# Fitting an antibody to a polar face of an A/B barrel protein

How does a binder grip a surface that water already serves well? Our target, a stress-response A/B barrel domain-containing protein from Gammaproteobacteria, presents a helix, strands and loops crowded with charged and polar groups. Covering them strips away water, a cost that the binder must repay with hydrogen bonds, ion pairs and close packing.

Target sequence: MIKRISMWKLNDKSDAEEMKRALLSMKGQVACLLEIEVGINVSTHQSAYDVVFIGSFADDQALLEFESDEFHKGVGNTISKLRDHRVVIEYAC

Starting antibody Fv: VH: EVQLVESGGGLVQPGGSLRLSCAASGYIFTYYKIHWVRQAPGKGLEWIGGIDAYYDFEIFSPKFKGRFTISADTSKNTAYLQMNSLRAEDTAVYYCARRKPETGFAYWGQGTLVTVSS VL: DIQMTQSPSSLSASVGDRVTITCRASSSSSSSSFHWYQQKPGKAPKLLIYSASNLQSGVPSRFSGSRSGTDFTLTISSLQPEDFATYYCQQDDFKSLTFTFGQGTKVEIK

Predicted starting complex, target first:
Amino acid sequence: MIKRISMWKLNDKSDAEEMKRALLSMKGQVACLLEIEVGINVSTHQSAYDVVFIGSFADDQALLEFESDEFHKGVGNTISKLRDHRVVIEYAC
Amino acid sequence: EVQLVESGGGLVQPGGSLRLSCAASGYIFTYYKIHWVRQAPGKGLEWIGGIDAYYDFEIFSPKFKGRFTISADTSKNTAYLQMNSLRAEDTAVYYCARRKPETGFAYWGQGTLVTVSS
Amino acid sequence: DIQMTQSPSSLSASVGDRVTITCRASSSSSSSSFHWYQQKPGKAPKLLIYSASNLQSGVPSRFSGSRSGTDFTLTISSLQPEDFATYYCQQDDFKSLTFTFGQGTKVEIK
């Protein structure tokens, strides 16, 4: 099992709900994405990001399938329009 | 430290093509977008477009769509500006630039000169 | 099309003068952001002010920015020899994904 955590800073923080809806639209549409959680920042901490994605994948092969998945790519276009900056971690669990 | 280095400028004839490169270092290339801005001699700054190398998503000023394309190679940490059907008015210094989160264009390359002349 | 109109196009001033440069956006929205840049001959632009009024790290406190509606002002409270340069305003419009510069204001020694 591998988890991917992605975090974004948005061009406009008021777009956080749109980003969340786009990310959650993958639920049940992307077979290799086993679990999904999306959160919107509630902190005023200066270092806080705006939106978090937490996804679960069976293995490295599932991550490769995720990167090529056409539904995910469509969501990626929406993410790209809204985001300024992205960071990522992936870990075995 | 963040560094952006443009290359590939030079002399080209009208109607010709040229590809510029922006080599990025000092940060994780796919975390940020790269933008292209040009400046004709004695003139102001003009935004051309940008690319999200991770999502493979490019944006353009309406003025430049159709003539220019922007691409990136994540294995080389490099963005490209492909310029086609060049005209004399495309003579300019071409910069690549990157934002710092929640700011404007905080990082710029040194620029590369393109001269379109017969 | 969003346009940024700077005034004046150029000005002459002496060291110690208070300098004011204005920029007017033809339109803006809640998703717009506004910035000021300085550029010296043969050099890349340098970010001075972001989001209308915030100083970029390393920029002297004699620089300030303000906003009233679609009117934006860059002020240099006491001009120094190193401030003779060209200044650009810029709008980031994240709805249309466009980034528009003003035509520039050249500040010259009197």

The structures and binding effects described here are inferred by computation, not observed. Numbering runs sequentially along each chain, without an antibody numbering scheme. Each mutant is made from, and compared with, the best design so far, called the incumbent.

## The strand and its neighbouring helix

The sequence containing heavy-chain tyrosine 31 to tryptophan and tyrosine 54 to methionine is predicted to bind far more loosely. Tyr31, in CDR-H1, lies along target His85 to Val88 and hydrogen-bonds to the strand's backbone. Tyr54, in CDR-H2, hydrogen-bonds to target Arg4, Glu67 and Arg86. The mutant has no dependable bound structure. Both hydroxyls are gone and tryptophan adds bulk, but we cannot apportion the blame.

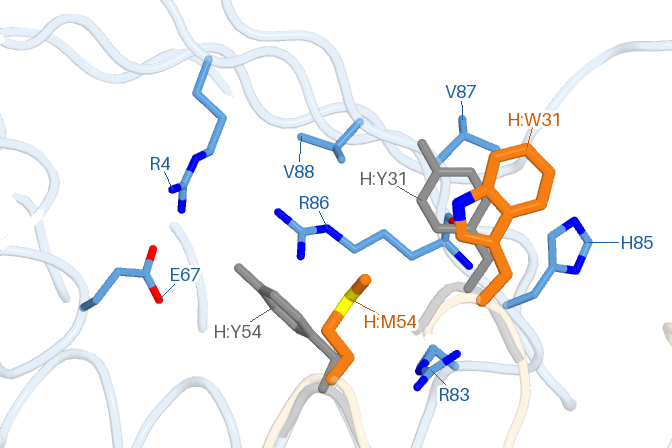
Heavy-chain tyrosine 31 to tryptophan and tyrosine 54 to methionine near target Arg4, Glu67 and His85 to Val88, with old side chains gray, new ones orange and target residues blue. Throughout, dashed lines are the polar contacts of just the one model drawn; only those that persist from model to model count as bonds in the text.

Heavy-chain lysine 33 to glutamine seems to hurt predicted binding badly. This CDR-H1 lysine hydrogen-bonds to the backbone of target Ser80 and Arg83, and with glutamine the complex cannot be modelled reliably. A shorter, neutral amide may be a poor stand-in for an ammonium group among backbone carbonyls.

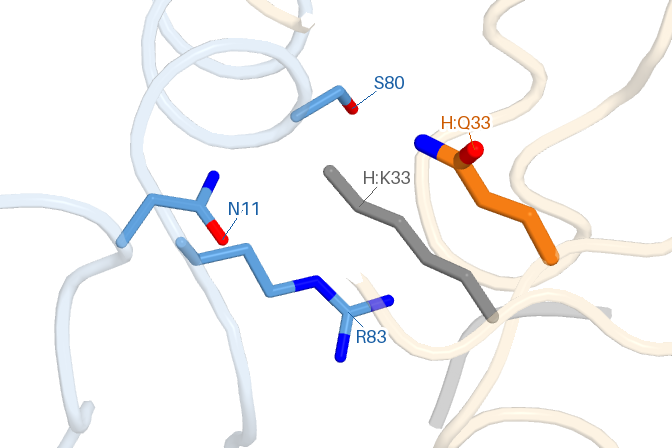
Heavy-chain lysine 33 to glutamine, with target Asn11, Ser80 and Arg83.

The predicted outcome of heavy-chain tyrosine 55 to glutamine is an improvement. In CDR-H2, the tyrosine hydrogen-bonds to target Trp8 and rests against Gly76, Ile79, Ser80 and Arg86. Glutamine concentrates on the helix, hydrogen-bonding to Asn77 and the Lys73 backbone while staying against Gly76 and Ser80. An amide that both donates and accepts plausibly suits this polar patch, even though heavy-chain Thr30 loses its bond to target Arg83. This mutant becomes the incumbent.

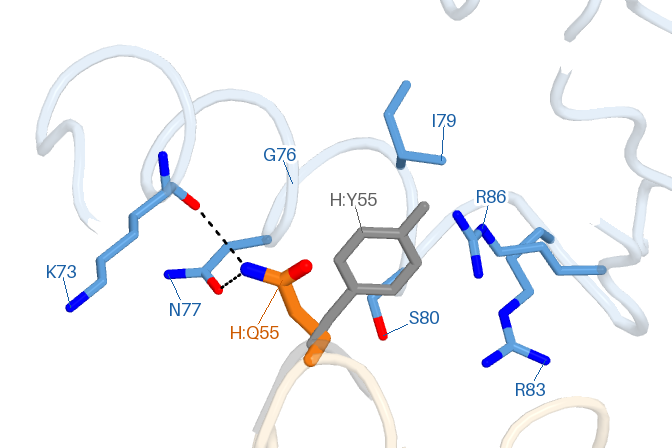
Heavy-chain tyrosine 55 to glutamine, with target Lys73, Gly76, Asn77, Ile79, Ser80 and Arg86.

## The light-chain rim and the charged centre

Light-chain phenylalanine 94 to tyrosine likely disfavors complex formation, and strongly. Either ring at this CDR-L3 position leans on target Asn11, and the added hydroxyl finds no bonding partner. Light-chain Lys95 gains contact with target Asp15, while light-chain Leu97 leaves target Lys81. The loop may sit differently, though these changes hardly explain so large a loss.

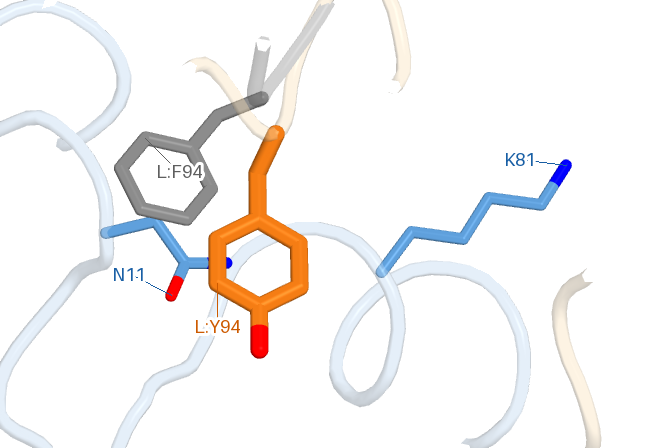
Light-chain phenylalanine 94 to tyrosine, with target Asn11 and Lys81.

With heavy-chain arginine 99 to glutamate, the binder is predicted to be much looser than the incumbent. The CDR-H3 arginine forms a salt bridge with target Asp84, whereas the mutant settles into no trustworthy arrangement. The likely cause is that charge reversal turns attraction into repulsion.

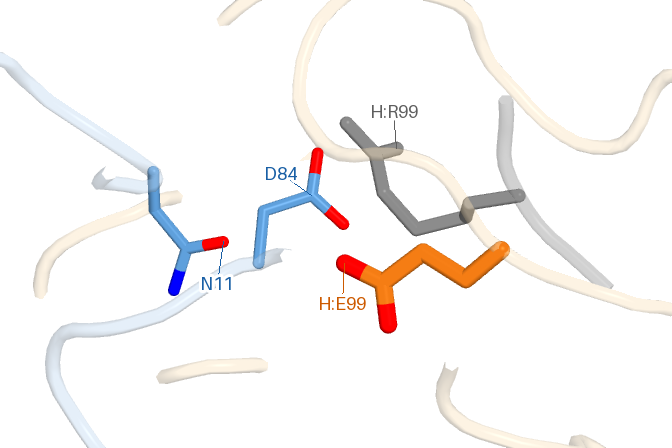
Heavy-chain arginine 99 to glutamate, laid onto the earlier design's pose, with target Asn11 and Asp84.

For light-chain leucine 97 to isoleucine, computed affinity falls steeply. Leucine, in CDR-L3, sits against target Lys81, but isoleucine keeps no lasting contact. Heavy-chain Tyr31 also loses its bond to the target Val88 backbone. These side chains are isomers, so shape is the probable issue: branching nearer the backbone may spoil the fit.

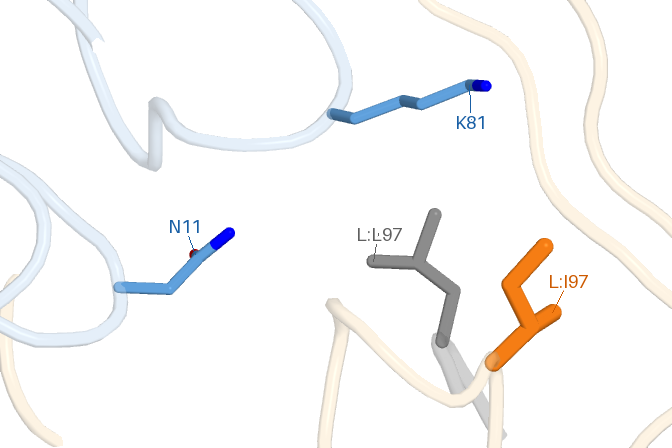
Light-chain leucine 97 to isoleucine, with target Asn11 and Lys81.

The sequence containing heavy-chain lysine 33 to aspartate is expected to bind far more loosely. Lysine lies close to the positive target Arg83, so an acid might look attractive, yet no credible complex emerges. Aspartate is short and cannot donate hydrogen bonds. Together with the glutamine result, this suggests that lysine's backbone bonds outweigh the nearby like charge.

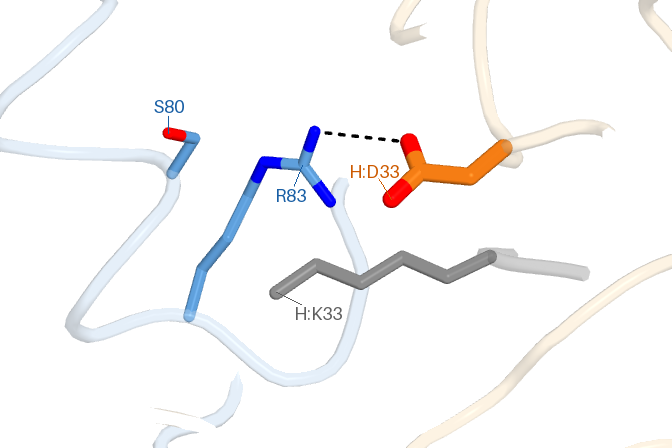
Heavy-chain lysine 33 to aspartate, with target Ser80 and Arg83.

Heavy-chain proline 101 to isoleucine appears very harmful to modelled binding. Proline rests on target His85, whereas isoleucine lies against Asp84 and bonds to it through the backbone. Heavy-chain Glu102 loses its salt bridge to target Lys13 and its backbone bond to Asp84, leaving the two acids close together. New contacts with target Asn11 and Asp12 do not compensate. Proline's rigid ring probably holds CDR-H3 in shape.

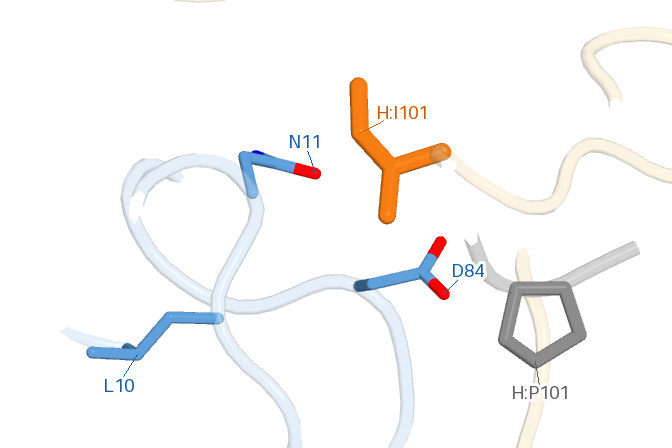
Heavy-chain proline 101 to isoleucine, with the old binder laid onto the new pose beside target Leu10, Asn11 and Asp84.

## Around CDR-H2 and the helix face

Heavy-chain phenylalanine 57 to arginine likely weighs heavily against complex formation. The CDR-H2 ring covers target Asn77, Ser80 and Lys81. Arginine keeps only Lys81, bringing like charges together, and heavy-chain Lys33 and Gln55 lose packing too. Reduced coverage and repulsion may both contribute.

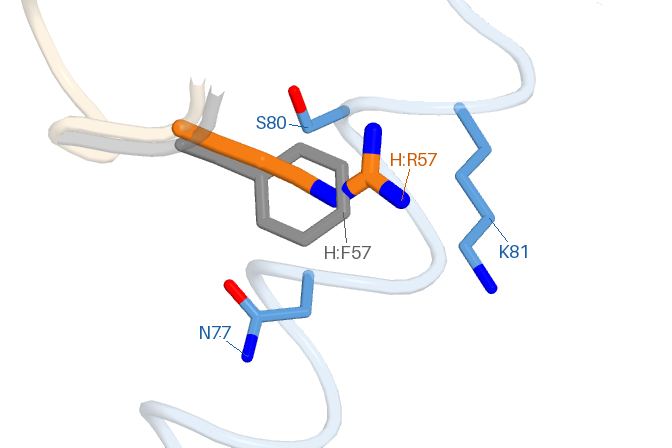
Heavy-chain phenylalanine 57 to arginine, with target Asn77, Ser80 and Lys81.

Heavy-chain glutamine 55 to aspartate gives a far looser predicted binder. Glutamine bonds to target Asn77 and the Lys73 backbone, but the aspartate mutant cannot be placed with confidence. Polarity alone seems insufficient. Both glutamine and the original tyrosine are longer, uncharged and able to donate a hydrogen bond.

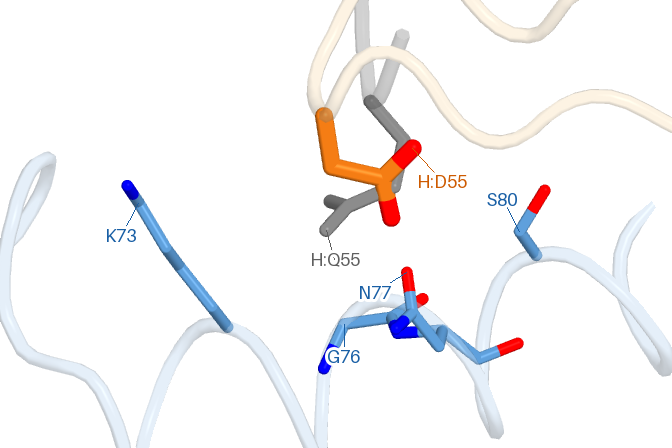
Heavy-chain glutamine 55 to aspartate, with target Lys73, Gly76, Asn77 and Ser80.

When heavy-chain lysine 33 to aspartate is paired with phenylalanine 57 to tyrosine, predicted affinity drops sharply. No reliable model shows what becomes of the lysine's backbone bonds or the ring's contact with the helix. Because Asp33 is already very damaging alone, we learn little about Tyr57.

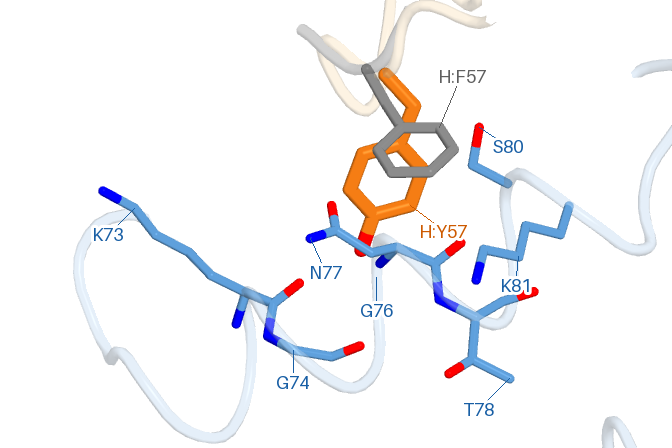
Heavy-chain phenylalanine 57 to tyrosine, laid onto the earlier design's pose, with target Asn77, Ser80 and Lys81 among the residues drawn.

The sequence containing heavy-chain tyrosine 32 to threonine and aspartate 52 to lysine is computed to bind much more loosely. Tyr32, in CDR-H1, packs and hydrogen-bonds with target His85. Asp52, in CDR-H2, bonds to target Ser80 and pairs with Arg83. The mutant's placement is uncertain. Removing the ring or facing Arg83 with a positive charge could each be responsible.

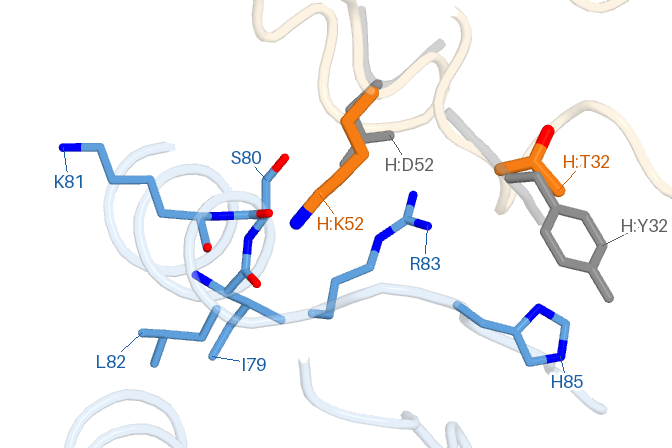
Heavy-chain tyrosine 32 to threonine and aspartate 52 to lysine, laid onto the earlier design's pose, with target Ser80, Arg83 and His85.

## CDR-H3 and the surrounding loops

Heavy-chain isoleucine 28 to threonine with arginine 99 to lysine seems to help predicted binding. Neither residue at position 28, in CDR-H1, holds a steady target contact. Lys99 preserves the positive charge but loses the salt bridge to target Asp84, while heavy-chain Glu102 gains packing against target Lys9. The contacts do not explain the gain, and neither substitution can be credited alone. Avoiding an acid at position 99 may matter more than the bridge itself. Both substitutions enter the incumbent.

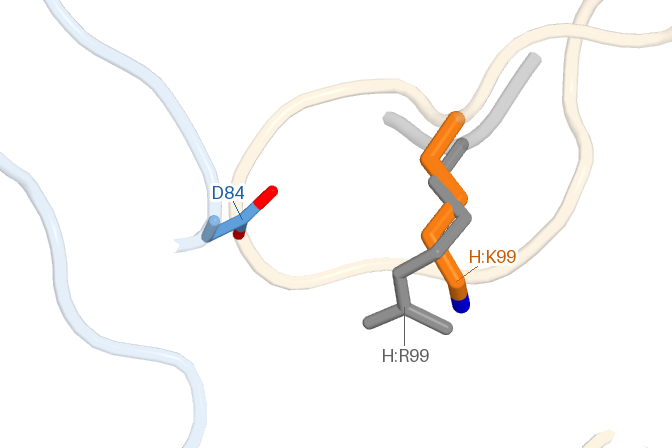
Heavy-chain arginine 99 to lysine, with target Asp84.

The computed outcome of heavy-chain lysine 100 to aspartate is an improvement. The lysine has no persistent target contact, and the aspartate only grazes target Asp84. Heavy-chain Lys99, however, now forms a salt bridge with Asp84, as Glu102 gives up its packing on target Lys9. The benefit is probably indirect: replacing an adjacent positive charge may help orient Lys99. This mutant becomes the incumbent.

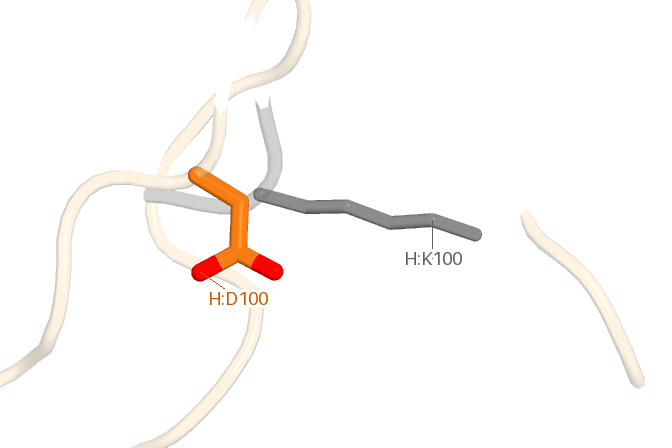
Heavy-chain lysine 100 to aspartate, with no target residue close enough to be drawn.

Heavy-chain phenylalanine 57 to glutamate with light-chain serine 30 to glutamine likely disfavors complex formation. Glu57 hydrogen-bonds to target Asn77 and still touches Ser80, but loses the ring's contact with Lys81. Position 30, in CDR-L1, only brushes target Asp12 either way, and heavy-chain Pro101 gains contact with target Lys9. Poorer coverage of the helix would fit the arginine result, although the light-chain substitution may also contribute.

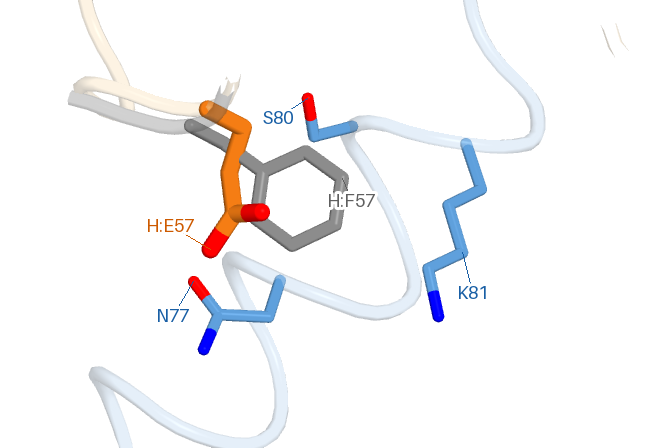
Heavy-chain phenylalanine 57 to glutamate, with target Asn77, Ser80 and Lys81.

## What this target wants

The best design carries heavy-chain Thr28, Gln55, Lys99 and Asp100 with an unchanged light chain. It is predicted to bind far better than the starting antibody, and its interface is modelled with confidence.

Final sequence: VH: EVQLVESGGGLVQPGGSLRLSCAASGYTFTYYKIHWVRQAPGKGLEWIGGIDAYQDFEIFSPKFKGRFTISADTSKNTAYLQMNSLRAEDTAVYYCARKDPETGFAYWGQGTLVTVSS VL: DIQMTQSPSSLSASVGDRVTITCRASSSSSSSSFHWYQQKPGKAPKLLIYSASNLQSGVPSRFSGSRSGTDFTLTISSLQPEDFATYYCQQDDFKSLTFTFGQGTKVEIK

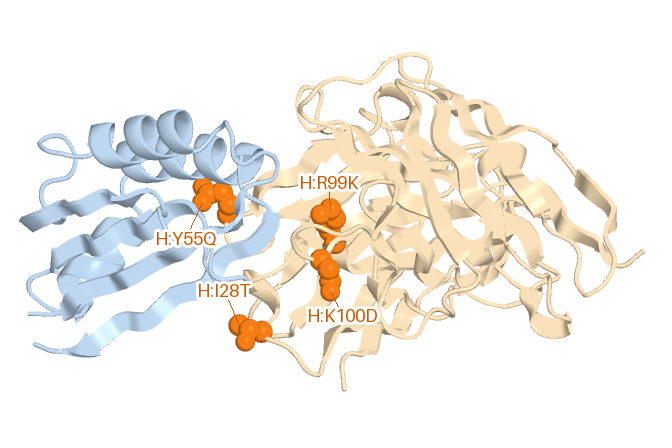
The whole final complex, with the target pale blue, the binder pale orange and side chains that differ from the start as orange spheres.

Along target His85 to Val88, the predictions favor keeping heavy-chain Tyr31, Tyr32 and Tyr54, though none is tested alone. At target Ser80 and Arg83, they favor a long, positive donor, heavy-chain Lys33, beside the acidic Asp52. The helix appears to want a neutral amide at heavy-chain 55 and a broad nonpolar ring at 57.

In CDR-H3, the predictions favor Lys99 facing target Asp84, an acid at 100, and a rigid Pro101 that leaves Glu102 paired with target Lys13. At the rim, they favor light-chain Phe94 on target Asn11 and Leu97 on Lys81.

They argue against acids at heavy-chain 33, 55 and 99, against glutamine at 33 and arginine at 57, and against assuming that a conservative substitution in CDR-L3 is harmless.